Designing a nanobody against an ester cyclase from Nisaea

The target was an ester cyclase from Nisaea, possibly a single domain of it: MTNKEIVQRFNHACLAGGDAQVFDEIFHPDFVNHTTIPGMGSGIDSMRNAIFNLLHVGLSDIRVEIDDQLEEGDKVATRKRILARHTGTLAGVPATGRAVEINVYDIVRLKDGRYIEHWGLNTLPLVVQSLKNG

The starting nanobody, numbered sequentially along its chain, was: QVQLQESGGGLVQAGGSLRLSCAASGTDLDPFFMGWYRQAPGKERELVAGIFIGGSTFYADSVKGRFTISRDNAKNTVYLQMNSLKPEDTAVYYCAVVPAGGVTTSSEGLYWGQGTQVTVSS

Structure prediction before any mutation:
């Protein structure tokens, strides 16, 4: 699989689909997430918690639309949208039933066909605020 | 520009209690995340407790069951109730926030207070 195809598989099977087995295949043991709240961990568990204990708890019918993808060397940059319905508790906000859209830009570095580093920017904080405030 | 004002530190006997507070100003939006970090002499700064805008909380294992974080969104103020204090809790405690306008969280996306000293005597 190419690096772009691995990133596509992550977004469709793991992020959208919630497939924990594919998640375990994609991440390098030495993975570092550079986009965390300091002190909450920056290893594989930071991504596992974000996907399975945050997004898939608070959201249902999750889809990912990859709007653009660029590759240079061992890095893949992705511009994407996470589309879902707010059907569970998300970051402490009780379900509203509303449709949500989270815009995401990220860069991943791959080693031996697996994720080794991640940098991200996303609109989840603004989405959560909108859901809380109505 | 977000500004943070901590208060409530001081000297307390082991087994005692203190309540820290931190008011965030300089934004019309509620902070997405508010947290307390601490740094003991010669140690790295560590996250002690945090609370998200929706009310979800985080606690370090060393303080779980003893410390309670809470948040007053109307005042953009976070509180740390510290009970059953131990000498090992002695540190400078820093308030930190991720603004609601922030896109993602990282050390570069945090705003920090000046810190307040907590000293627990045996």
């Amino acid at each position: 699989m190419t690096n772009k195809e691995i990133v596509q598989r992550f977004n469709h099977a793991c992020l959208a689909g919630g497939d924990a087995q594919v998640f375990d295949e994609i991440f390098h043991p030495d993975f570092v997430n550079h986009t965390t709240i300091p002190g909450m961990g920056s290893g594989i568990d930071s991504m596992r918690n974000a996907i399975f204990n945050l997004l898939h708890v608070g959201l249902s019918d999750i889809r990912v639309e990859i709007d653009d993808q660029l590759e240079e060397g061992d890095k893949v940059a992705t511009r994407k949208r996470i589309l879902a319905r707010h059907t569970g508790t998300l970051a402490g906000v009780p379900a509203t039933g509303r449709a949500v859209e989270i815009n995401v830009y990220d860069i991943v570095r791959l080693k031996d066909g697996r994720y080794i580093e991640h940098w991200g920017l996303n609109t989840l904080p603004l989405v959560v605020q909108s859901l809380k405030n109505g | 520009q977000v500004q943070l004002q901590e208060s409530g530190g001081g000297l307390v006997q082991a087994g005692g209690s203190l309540r820290l507070s931190c008011a965030a100003s300089g934004t019309d939006l509620d902070p997405f995340f508010m947290g307390w970090y601490r740094q003991a002499p010669g140690k790295e700064r560590e996250l002690v407790a945090g609370i998200f805008i929706g009310g979800s909380t985080f606690y370090a294992d060393s303080v779980k069951g003893r410390f309670t974080i809470s948040r007053d969104n109307a005042k953009n103020t976070v509180y740390l109730q510290m009970n059953s204090l131990k000498p090992e809790d002695t540190a400078v405690y820093y308030c930190a926030v991720v603004p609601a306008g922030g896109v993602t969280t990282s050390s570069e996306g945090l705003y920090w207070g000046q810190g307040t000293q907590v000293t627990v005597s045996s």

All structures and outcomes described here were predicted by computer, and none was measured in an experiment.

The first variant paired G55D in CDR2 with L110F in CDR3. G55 had only grazed the target's A91 and G92, while L110 lay against its P38. Stability was predicted to be essentially unchanged, so the start remained the parent, the best design so far. F110 reached the target's I37 as well as P38, but the binder's S56 lost a hydrogen bond to the target's G92 backbone, and its F32 left the target's V128. Gains and losses may have cancelled.

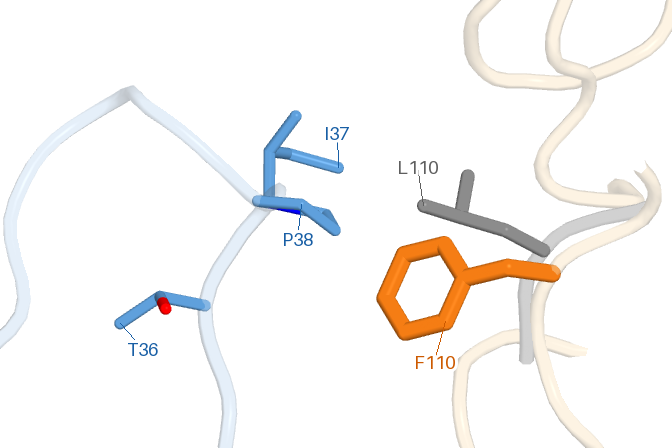
L110F beside target T36, I37 and P38, with the old side chain gray, the new one orange and target residues blue. These views use one predicted model apiece and draw its polar contacts as dashes; a bond that most other predictions lack is treated as absent in the text.

Next came V98I, at a CDR3 residue with no lasting hold on the target. It was predicted to be tolerated, without benefit, and was not kept. The longer side chain reached the target's I37, which the binder's F33 and F52 already covered, perhaps leaving little to gain.

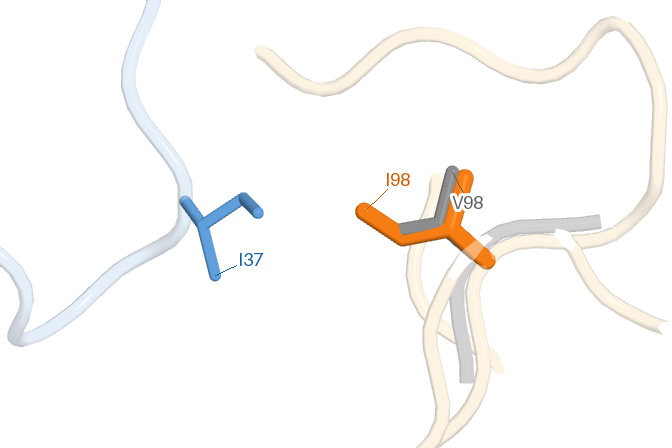
V98I beside target I37.

A100I and S107M were then combined in CDR3. A100 had skimmed the target's helical P125, L126 and Q129, and S107 its T36 and P38. The prediction was neutral, and the parent stayed. I100 met L126 and Q129 and M107 met P38, but the binder's F32 and Y37 lost their packing against V128 and P38, respectively. New contacts seem to have merely replaced old ones.

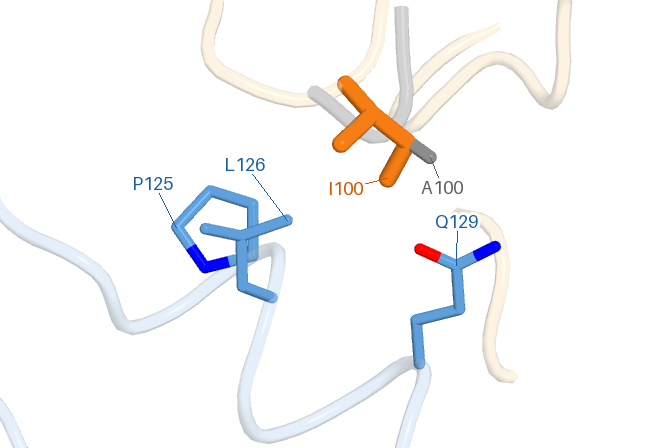
A100I with target P125, L126 and Q129.

A100I was also tried alone, at that same lightly touching alanine. It was predicted to neither stabilize nor destabilize the complex, and was set aside. Isoleucine lay against the target's P125, L126 and Q129, yet the binder's F32 again left V128, suggesting that extra bulk here came at a neighbor's expense.

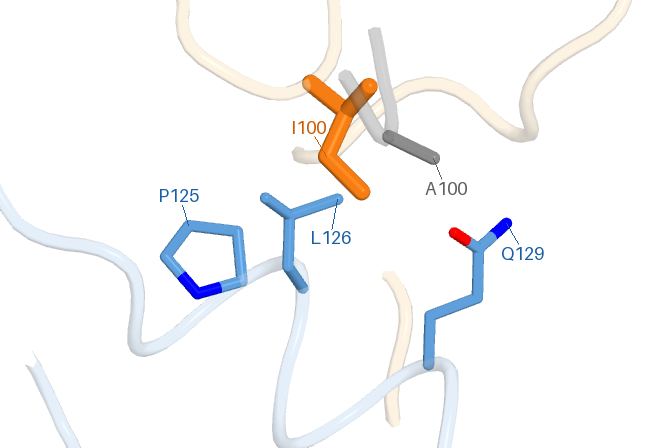
A100I on its own, facing target P125, L126 and Q129.

In CDR1, L29F replaced a leucine resting on the target's Q129. Predicted stability hardly moved, and the parent stood. The ring found no steady partner, while the binder's A100 settled against Q129. Evidently the leucine's contact was dispensable.

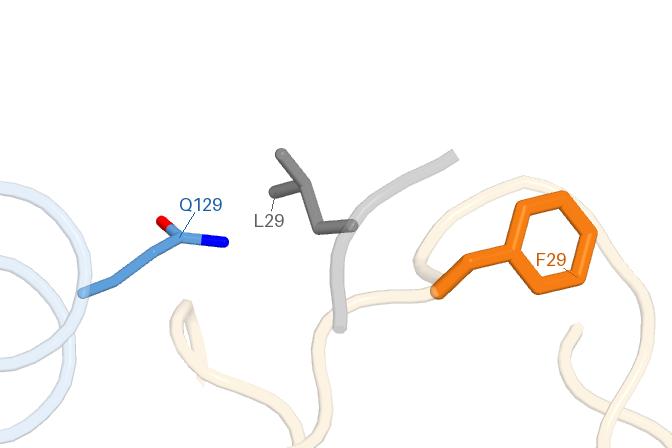
L29F near target Q129.

The next variant joined G101N and V103F in CDR3, where G101 had brushed the target's L126 and V103 had leaned on its L121. The pair was predicted to stabilize the complex and became the new parent. N101 still only brushed L126, F103 lay against L121, and the binder's A100 gained contact with Q129. A larger ring might cover the leucine better, and losing a glycine might steady the loop, but neither replacement was tested alone.

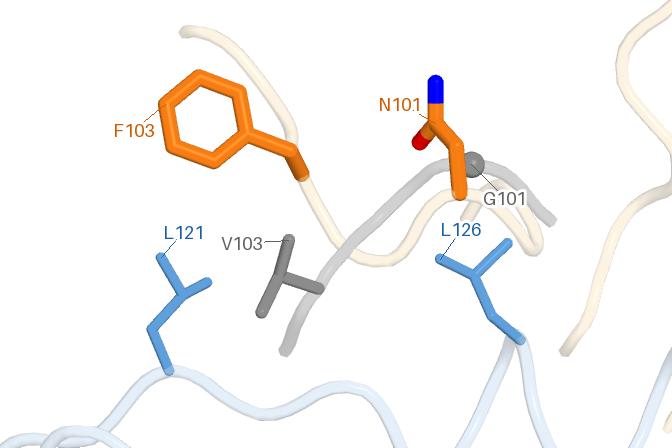
V103F and G101N with target L121 and L126, the old binder superimposed on the new pose.

G55L altered the CDR2 glycine that skirted the target's A91 and G92. This was predicted to be damaging, and it was dropped. Leucine made no steady contact. Since aspartate had been tolerated here alongside L110F, glycine did not appear essential; an exposed hydrophobic side chain may simply have suited this spot poorly.

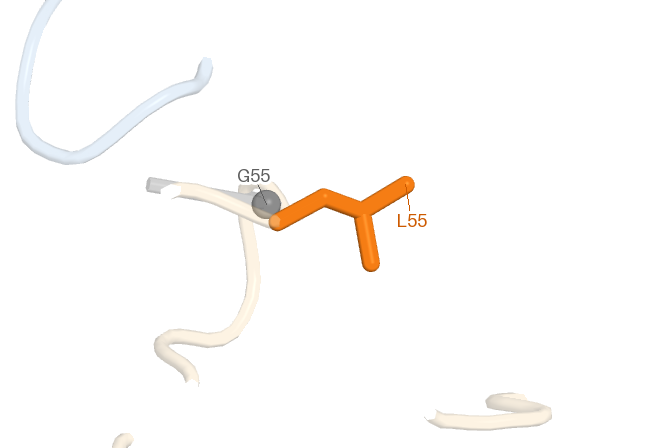
G55L, with no target residue near enough to be drawn.

F32L in CDR1 was then paired with S56R in CDR2. F32 had rested on the target's P125 and V128, and S56 had hydrogen-bonded to its G92 backbone. The variant was predicted to destabilize the complex severely and was discarded. L32 held only P125, R56 just grazed the target's N53, and the binder's A100 left Q129. Losing the V128 contact and the hydrogen bond had been tolerated before, so the missing ring or the long, charged arginine may have mattered more.

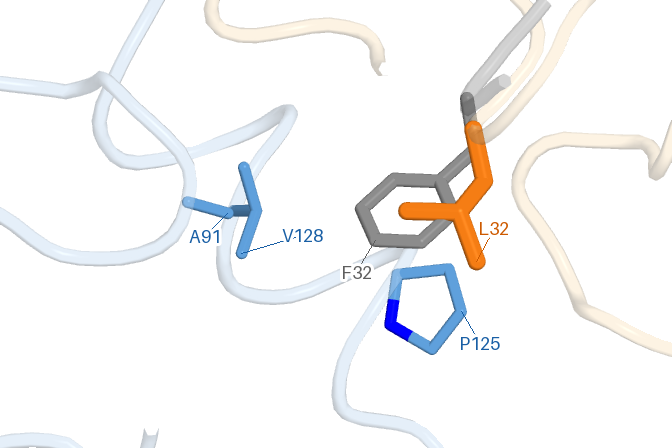
F32L with target A91, P125 and V128.

The same positions next received F32W and S56V, again replacing the ring on P125 and V128 and the serine bonded to G92. This combination was predicted to be advantageous and was carried forward. W32 spanned the target's A91, L124, P125 and V128, while V56 lightly touched A91 and G92; the binder's A100 left Q129. The broad indole plausibly bridged a hydrophobic patch between loop and helix, though valine's share could not be separated.

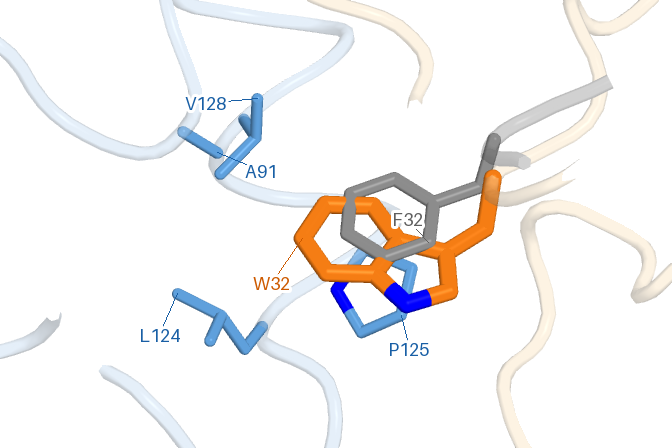
F32W with target A91, L124, P125 and V128.

L29Y was combined with F103P. In this parent, L29 lay on the target's Q129, and F103 only skimmed its L121. The replacements were predicted to be tolerated but no better, so neither was kept. Y29 reached the target's L126 as well as Q129, and P103 still skimmed L121. Unless the effects offset each other, the ring at 103 was not essential at this stage.

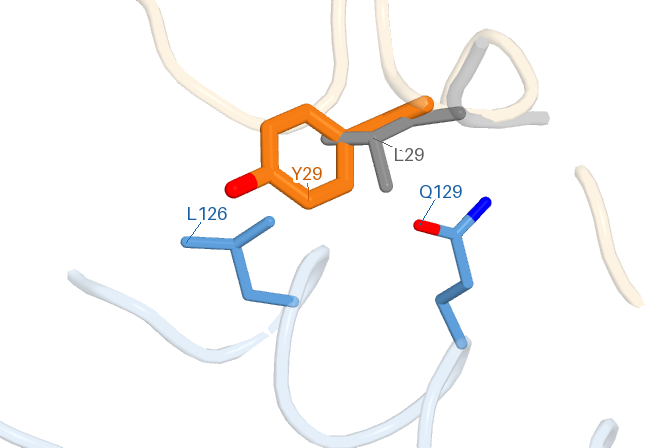
L29Y with target L126 and Q129.

Then came I53Y in CDR2 with A100L in CDR3. I53 had pressed against the target's Q129 and K132, and A100 had shared a backbone hydrogen bond with its L126. Together they were predicted to destabilize the complex, and the parent was retained. Y53 kept the isoleucine's partners, while L100 met P125 and Q129 without the hydrogen bond. The binder's L29, W32 and G54 lost their holds on the target's Q129, L124 and A91, respectively. Added bulk against the helix may have shifted the surrounding loops.

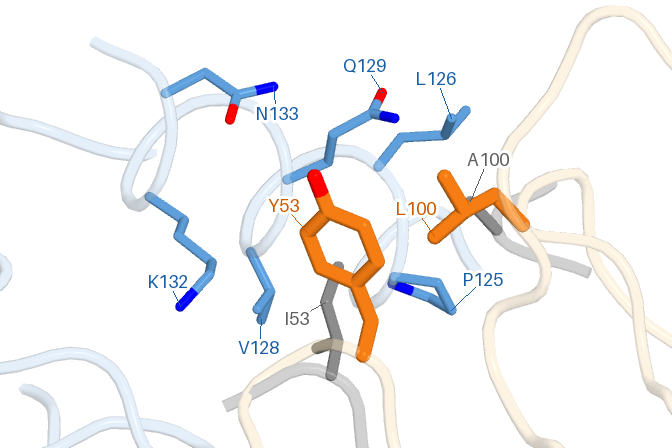
I53Y and A100L with target P125, L126, V128, Q129, K132 and N133.

L29G removed the CDR1 side chain that lay on the target's Q129. The complex was predicted to be stabilized, and this variant became the parent. Glycine scarcely touched Q129, but the binder's D28 gained a backbone hydrogen bond to it, and its A100 settled against L126 and Q129. Whereas aromatic residues had brought no gain here, glycine probably gave the loop room or flexibility to approach the helix.

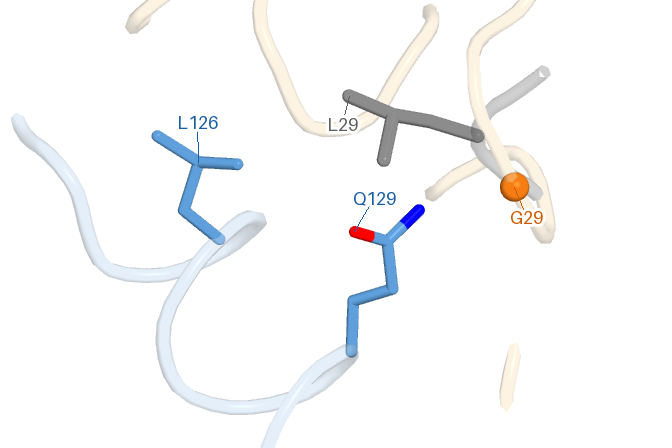
L29G with target L126 and Q129.

I53E and F58T followed, both in CDR2. I53 had covered the target's V128, Q129 and K132, and F58 its M40. The pair was predicted to be severely damaging and was rejected. The binder could no longer be placed reliably, so new contacts could not be read. Making both hydrophobic side chains polar probably removed important support, whatever attraction glutamate might have offered K132.

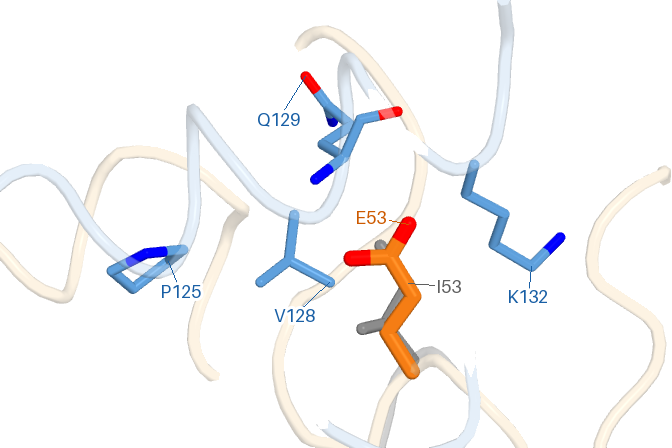
I53E with target P125, V128, Q129 and K132, the variant superimposed on the earlier design's pose.

In CDR3, A100Y was paired with S106A. A100 had nestled against the target's P125, L126 and Q129, and S106 against its T35. A large destabilization was predicted, leaving the parent in place. Y100 retained only L126, A106 merely grazed the target's T36, and the binder's N101 left L126. Tyrosine was probably too large for the space, although losing the serine may also have contributed.

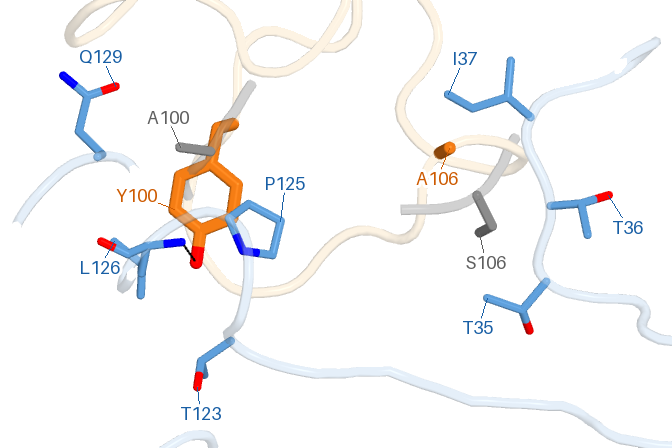
A100Y and S106A with target T35, T36, I37, T123, P125, L126 and Q129.

Another CDR3 variant carried T104N and E108L. T104 had lightly touched the target's T35, L121 and N122, and E108 had no regular partner. No appreciable change was predicted, and neither was adopted. Neither new residue engaged the target steadily, consistent with positions outside the main interface.

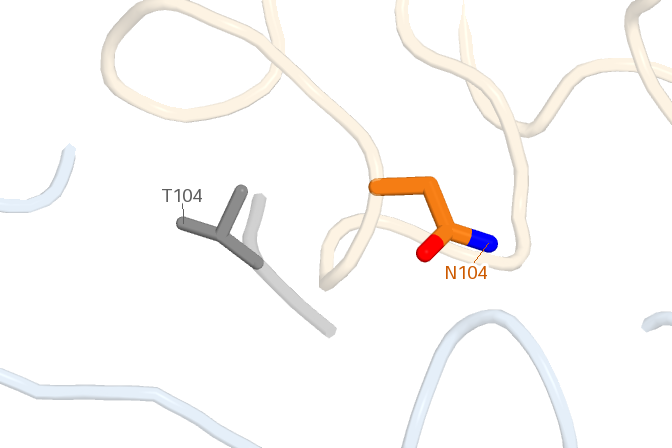
T104N, with the old binder superimposed on the new pose and no target residue near enough to be drawn.

A100I returned, now with T105I. A100 sat against the target's P125, L126 and Q129, while T105 skimmed its T35, T36, I37 and P125. This variant was predicted to be damaging and was not kept. I100 preserved the alanine's contacts, but I105 only brushed the target's L121. The binder's D28 and D30 lost backbone hydrogen bonds to Q129, and D30 lost a salt bridge with the target's K132. Isoleucine at 100, harmless earlier, may have crowded the repositioned CDR1, or T105I may have been responsible.

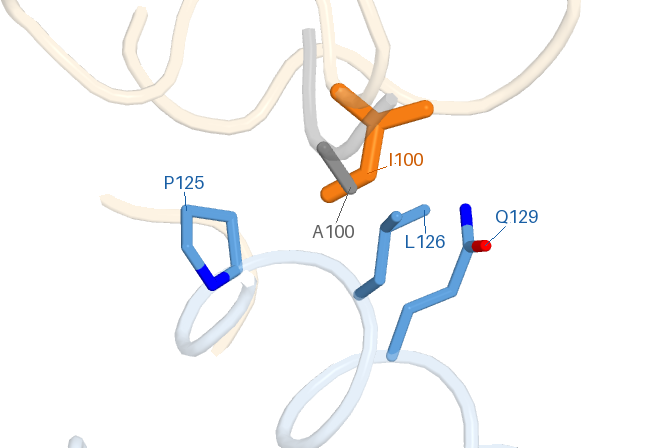
A100I against target P125, L126 and Q129.

N101L and S106N changed the CDR3 residues lying on the target's L126 and T35, respectively. They were predicted to destabilize the complex, so the parent stood. L101 stayed on L126, but N106 had no steady contact, and the binder's D28 lost its bond to Q129. Both variants that replaced S106 gave up T35 and fared worse, hinting that serine suited this spot, though each carried another replacement.

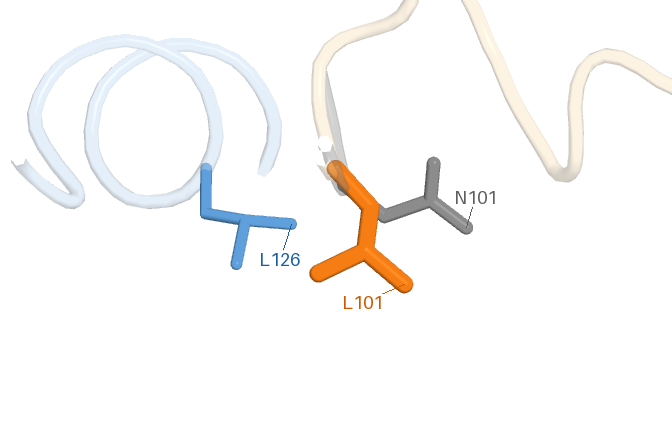
N101L beside target L126.

The best design overall was therefore the L29G variant, which also carried F32W, S56V, G101N and V103F. It was predicted to form a much more stable complex than the start, with a confidently modelled interface: QVQLQESGGGLVQAGGSLRLSCAASGTDGDPWFMGWYRQAPGKERELVAGIFIGGVTFYADSVKGRFTISRDNAKNTVYLQMNSLKPEDTAVYYCAVVPANGFTTSSEGLYWGQGTQVTVSS

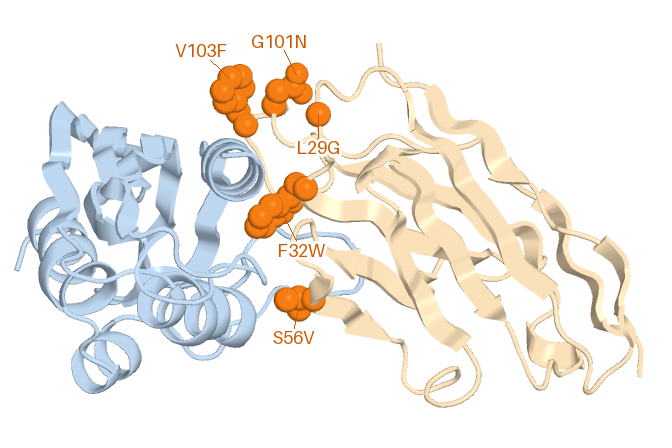
The whole final complex, with the target pale blue, the binder pale orange and side chains that differ from the start as orange spheres.

What did this target want from a binder? On its loop from I37 to M40, the predictions favored a hydrophobic, largely aromatic cover: the binder's F33 and F52 on I37, Y37 and L110 on P38, and L47, F52 and F58 on M40. Y37 also hydrogen-bonded to the P38 backbone. Most of these residues were never varied, so their case rested on modelled contacts.

Around the target's helix and nearby A91, the predictions favored a large aromatic at binder position 32, isoleucine at 53, compact valine at 56 and a small residue at 100. Glycine at 29 appeared to let D28 and D30 bond to Q129, with D30 also pairing with K132. In CDR3, N101 and F103 lay on the target's L126, F103 also meeting T123 and the N122 backbone, while S106 rested on T35.

The predictions argued against leucine at binder position 55 and, from paired replacements only, against a smaller residue at 32 with arginine at 56, polar residues at 53 and 58, bulk at 100 once CDR1 was close to the helix, and replacing S106. Extra contact alone often gained nothing; the predictions favored side chains that fitted without displacing their neighbors.